# Shaping a minibinder against a thioesterase domain

The starting design is a small binder that lays its first strand alongside a strand of the target and rests two helices on the neighboring surface. The target is a thioesterase domain-containing protein from Alphaproteobacteria.

Target sequence: MSTSLHNFMRQTVENLPHCKKLGLRFEGLSQGQGCMFLQPRAELVCNKEKNLLHSAIVTTLLDTLCGTVASSVYPEGRTVATLDLRLDHLRSIKGDQTLYGRAECFHFNEDVAYVRSWAWQGDESHKIATATGTFKTNGTFQLQLDGESS

Starting binder: GYTVRIRMDNGEEIEIKSEVPSPDPEEIFEAILEYMEEVADEEDPDLFSILYYALINIILQLLNN

The two are predicted to dock like this:
Amino acid sequence: MSTSLHNFMRQTVENLPHCKKLGLRFEGLSQGQGCMFLQPRAELVCNKEKNLLHSAIVTTLLDTLCGTVASSVYPEGRTVATLDLRLDHLRSIKGDQTLYGRAECFHFNEDVAYVRSWAWQGDESHKIATATGTFKTNGTFQLQLDGESS
Amino acid sequence: GYTVRIRMDNGEEIEIKSEVPSPDPEEIFEAILEYMEEVADEEDPDLFSILYYALINIILQLLNN
């Protein structure tokens, strides 16, 4: 199966209700690494006078991205839950610029993955937020075929 | 047909039946999407989060093959 099929499936995931509501899209996704972005929209602005997005937008982006990256290190089909996400808000989120996030898993074991991440607008060196998170595996994915012995 | 099972550590299990005979990862992906649409009215964010990770894992498995 080709890279084009993978791109189609990623685009499909981007249209899920929670991703579509915020406009979350993947710029890149591989095992242990990922990059997401969103384009600001008027419905995401919480301060119209200063044209700022609510800080929860970057929290949601980084939690989603970190969880996705955490899940990506378990090739056996593991789902994850956030145990902890420590986020430092560094700058306001402007309502007229693309918001980017990047994450990498820097350690994992059978049960827990550790991910660090950061968000920016414009120049990547000027961080909007940074986050470090721990993610616990909380489920498995299984395919069972009709008629197979268990 | 096929059954896709997502088992949680607390013993709970999500079961999605597919009526098509092929065990092709594309079909599993579509079955999960159809299930998400069938249960959309329940508005259960924990359920959608679990299904999201299942879709992501299928995509990543395809990348690794």

The paired strands share backbone hydrogen bonds. The binder's first helix meets the target helix bearing M9 and T12, while its second reaches target L29, T68 and S71. All structures and binding changes here are computational predictions, not observations.

Every change is in the binder. Each variant is built on the running best, initially the starting design, and replaces it only if predicted to bind better.

## The helices and the strand tip

What do I56V and N57L do together? I56 touches target F26, L29 and T68, while N57 hydrogen-bonds to target S71 and the R78 backbone. Predicted affinity is lower, and the variant cannot be placed reliably. Valine may underfill its site, while leucine gives up the polar links.

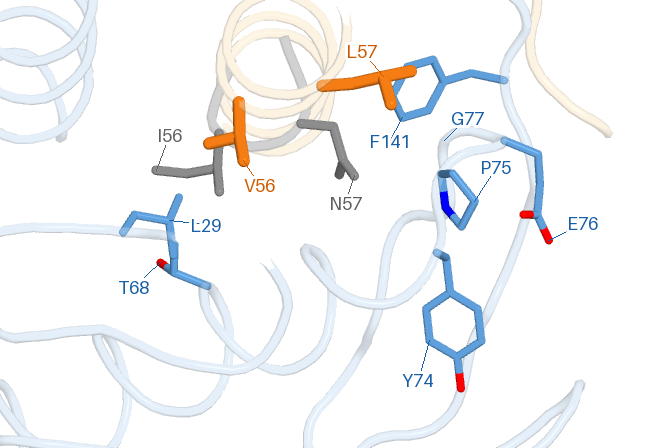
I56V and N57L near target L29, T68 and G77, with old side chains gray, new ones orange and target residues blue. Here and below, any dashes link polar atoms that lie close in one sampled model; the text counts only contacts that most of the models share.

How about G1A with M36F? G1 shares a backbone hydrogen bond with target D146, and M36 rests against target L16. The pair is computed to be strongly unfavorable, with no dependable pose. A rigid ring may fit poorly where flexible methionine sat.

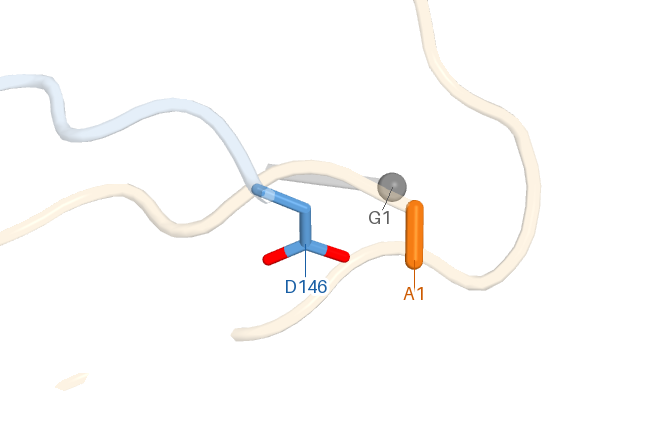
G1A, laid onto the earlier pose, beside target D146.

What if N57A accompanies N64Y? N57 bonds to target S71 and R78, whereas N64 only grazes target Q31. This is expected to be a weaker binder, of uncertain placement. Alanine probably surrenders those bonds without offering much surface in return.

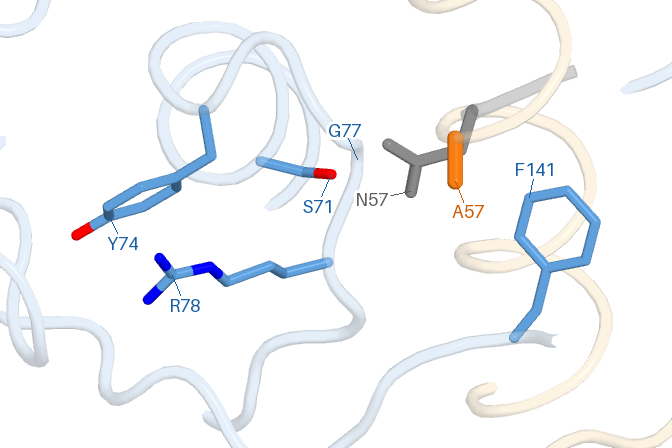
N57A near target S71, G77 and R78.

Does the first helix accept E26L and F29W? E26 lies against target L5 and M9, and F29 against target M9, T12 and V13. Predicted affinity is much lower, and no clear pose emerges. Tryptophan could crowd the target helix, though its effect is not isolated.

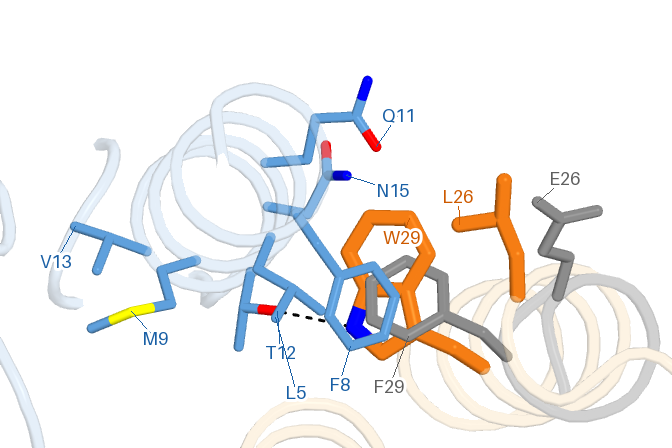
E26L and F29W facing target L5, M9, T12 and V13.

What comes of E30D, A54Y and L55N? E30 skims target F8, A54 skims target T79 and F141, and L55 contacts target V13. The set is predicted to be very damaging, and the fit is unresolved. Tyrosine may lack room, and asparagine makes a hydrophobic contact polar.

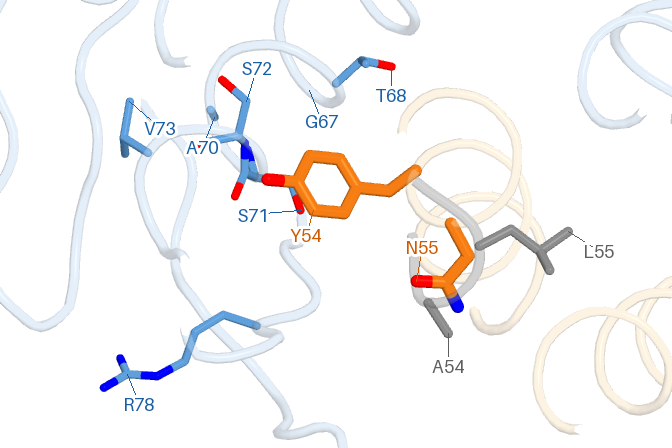
A54Y and L55N, laid onto the earlier pose, near target T68, S71 and R78.

How do Y52F, N57D and L62Q fare? Y52 hydrogen-bonds to target T68, N57 to target S71 and R78, and L62 leans on target H6 and M9. A far weaker binder is expected, with no trustworthy pose. Losing the tyrosine hydroxyl or partly burying a charge could contribute.

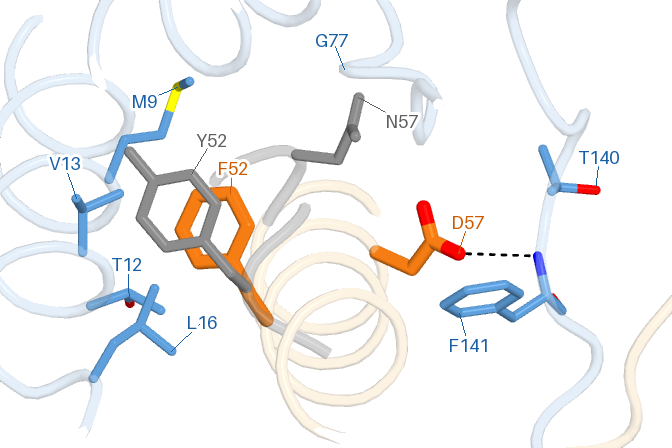
Y52F and N57D with target V13, L16, G77 and F141.

What about I6F with L55R? I6 meets target F141, and L55 meets target V13. The combination is computed to be highly unfavorable, and its position stays uncertain. Arginine plausibly suits a nonpolar neighbor poorly, though the added ring may also matter.

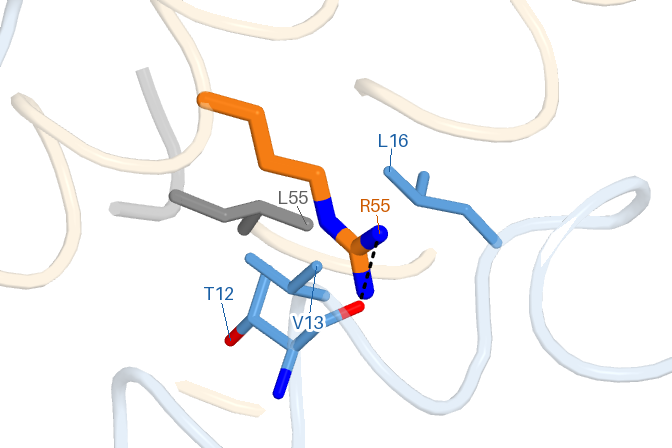
L55R beside target T12, V13 and L16.

Where do Y2F, Y53F and L62I lead? Y2 covers target L143 and L145, Y53 covers target G67, S71, T79 and V80, and L62 meets target H6 and M9. Predicted affinity is lower, without a reliable pose. The original contacts do not explain why these conservative changes hurt.

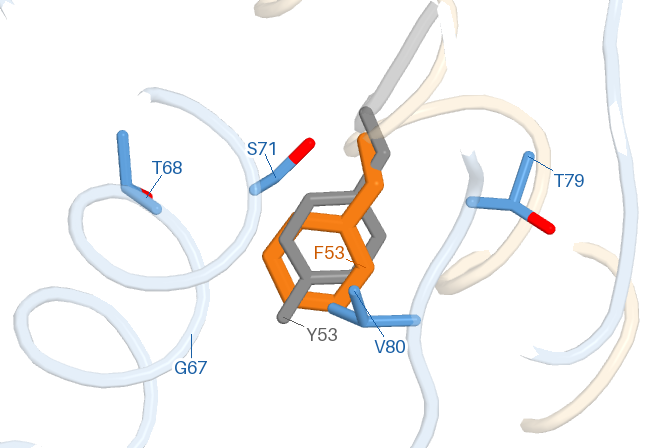
Y53F among target G67, S71, T79 and V80.

How does the target take E26V and L62H? Both original residues touch target M9, with E26 also reaching target L5 and L62 target H6. The pair is predicted to be damaging, and the arrangement is unclear. Histidine may match methionine less well than leucine does.

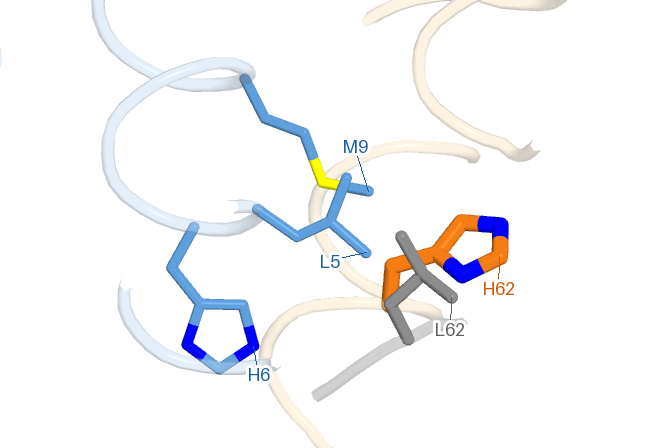
L62H near target L5, H6 and M9.

## The paired strand and the helices beside it

What follows from R7G, E26K and Q61R? R7 pairs through its backbone with target T140, E26 contacts target L5 and M9, and Q61 brushes target P75 and G77. The variant is expected to be a weaker binder and lacks a convincing pose. Glycine can still hydrogen-bond, but its flexibility may loosen the strand.

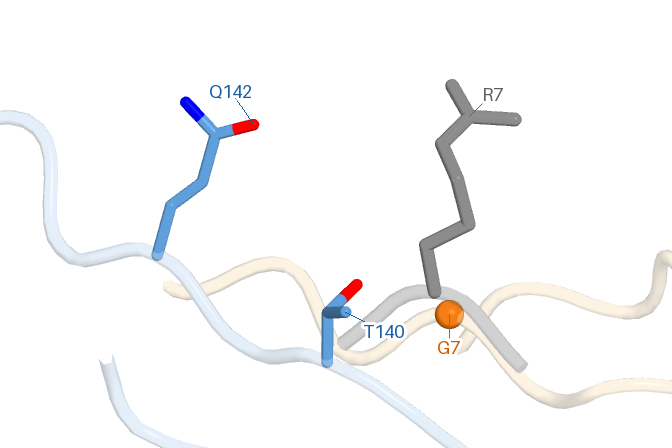
R7G opposite target T140 and Q142.

And G1R, R5L and L55E? G1 pairs with target D146, R5 hydrogen-bonds to target Q142 and Q144, and L55 touches target V13. These are computed to be unfavorable, leaving the placement in doubt. Leucine cannot make side-chain hydrogen bonds, and glutamate may be costly beside valine.

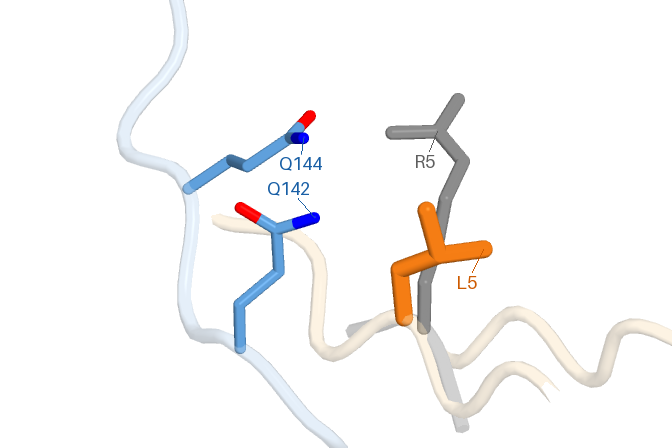
R5L opposite target Q142 and Q144.

What happens with N57E and Q61N? N57 links to target S71 and R78, while Q61 lightly meets target P75 and G77. Predicted affinity is far lower, and no firm pose results. As with aspartate, a negative charge at 57 may sit badly near backbone carbonyls.

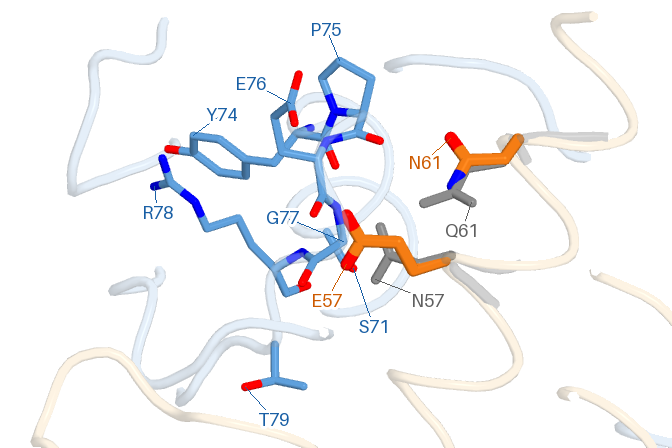
N57E and Q61N, laid onto the earlier pose, near target S71, G77 and R78.

What is the effect of V4S, M8Q and I56Q? V4 grazes target Q142 and L143, M8 touches target N138, and I56 nestles against target F26, L29 and T68. The trio is predicted to be severely damaging, with no settled fit. All three trade hydrophobic side chains for polar ones, which may weaken both fold and interface.

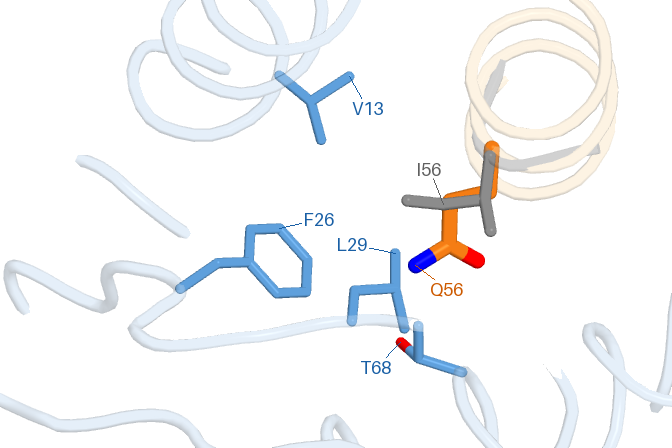
I56Q, laid onto the earlier pose, among target V13, F26, L29 and T68.

What do N57Y and I59F bring? N57 bonds to target S71 and R78, and I59 touches target M9. Predicted affinity is much higher, and both changes enter the running best. Y57 lies against target E76, G77, F141 and L143, while F59 spans target M9 and L29. The strand pairing also shifts by two residues, placing binder R7 opposite target Q142. Broad aromatic contact probably outweighs the lost hydrogen bonds, although neither change can be credited alone.

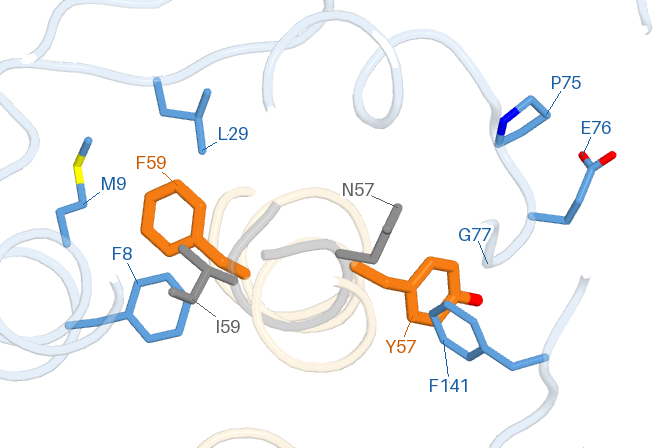
N57Y and I59F with target M9, L29, G77 and F141.

How do R7I, E15P and L63Q compare? R7 now pairs with target Q142, E15 has no lasting target contact, and L63 touches target L5. The set is predicted to be advantageous, so it joins the running best. I7 keeps the pairing and adds contact with target Q144, and Q63 hydrogen-bonds to the target L29 backbone. P15 stays off the interface. Binder Y2 gains target G147 and E148, while Y57 loses target L143. Isoleucine's preference for strands and the new hydrogen bond may both help.

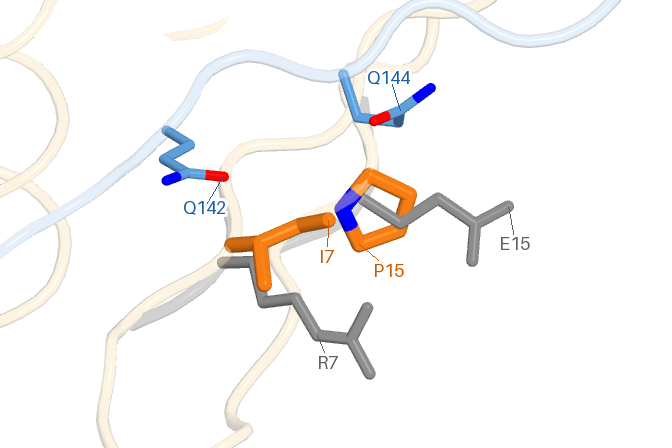
R7I and E15P, with target Q142 and Q144.

What about D9E and I50V? D9 touches target G139 and T140 and hydrogen-bonds to the latter's backbone, while I50 skims target T79. This is expected to be a weaker binder, so the running best stands. E9 still bonds to T140, but it and binder M8 lose G139, despite added contacts elsewhere. The longer side chain may fit this loop less snugly.

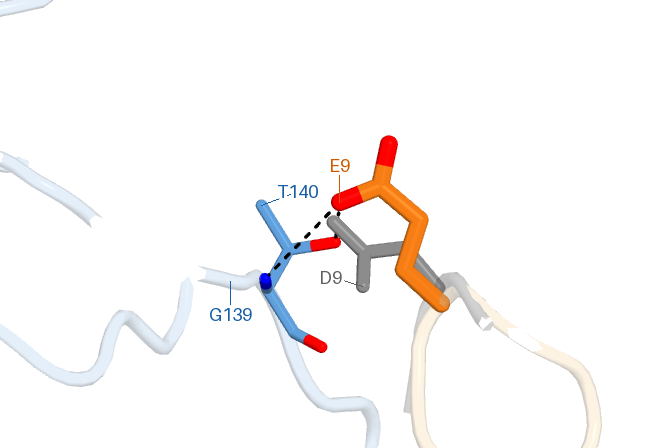
D9E beside target G139 and T140.

## What the target wants

The best design carries N57Y, I59F, R7I, E15P and L63Q. It has a confidently modelled interface and is expected to be a far stronger binder than the start.

Its sequence: GYTVRIIMDNGEEIPIKSEVPSPDPEEIFEAILEYMEEVADEEDPDLFSILYYALIYIFLQLQNN

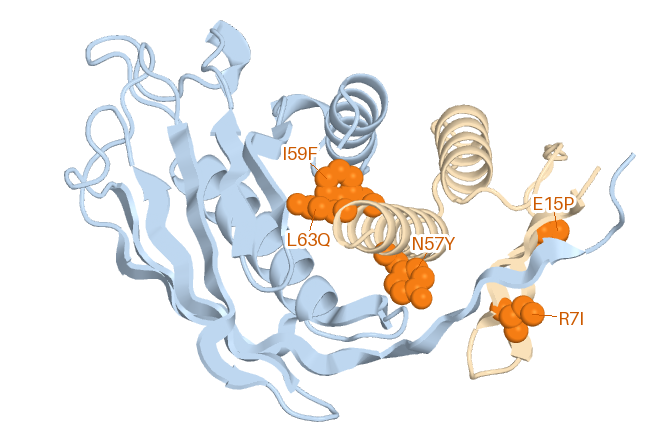
The whole final complex, target pale blue and binder pale orange, with side chains that differ from the start as orange spheres.

The predictions favor a binder strand whose backbone pairs along target T140 to E148, with hydrophobic residues at 6 and 8 against target F141, isoleucine at 7 and aspartate at 9.

On the second helix, they favor aromatic rings at 57 and 59 together, meeting target G77 and F141 on one side and M9 and L29 on the other. Binder L55, I56, L60 and L62 supply aliphatic surface, Y53 covers target T79 and V80, and Y52 and Q63 hydrogen-bond to target T68 and L29. On the first helix, F29 rests against target F8 and M9.

Because changes came in groups, the cautions are tentative. The predictions favor avoiding polar or charged residues at 55 and 56, small, aliphatic or acidic replacements at 57, glycine in the paired strand, and extra bulk at 29 and 54.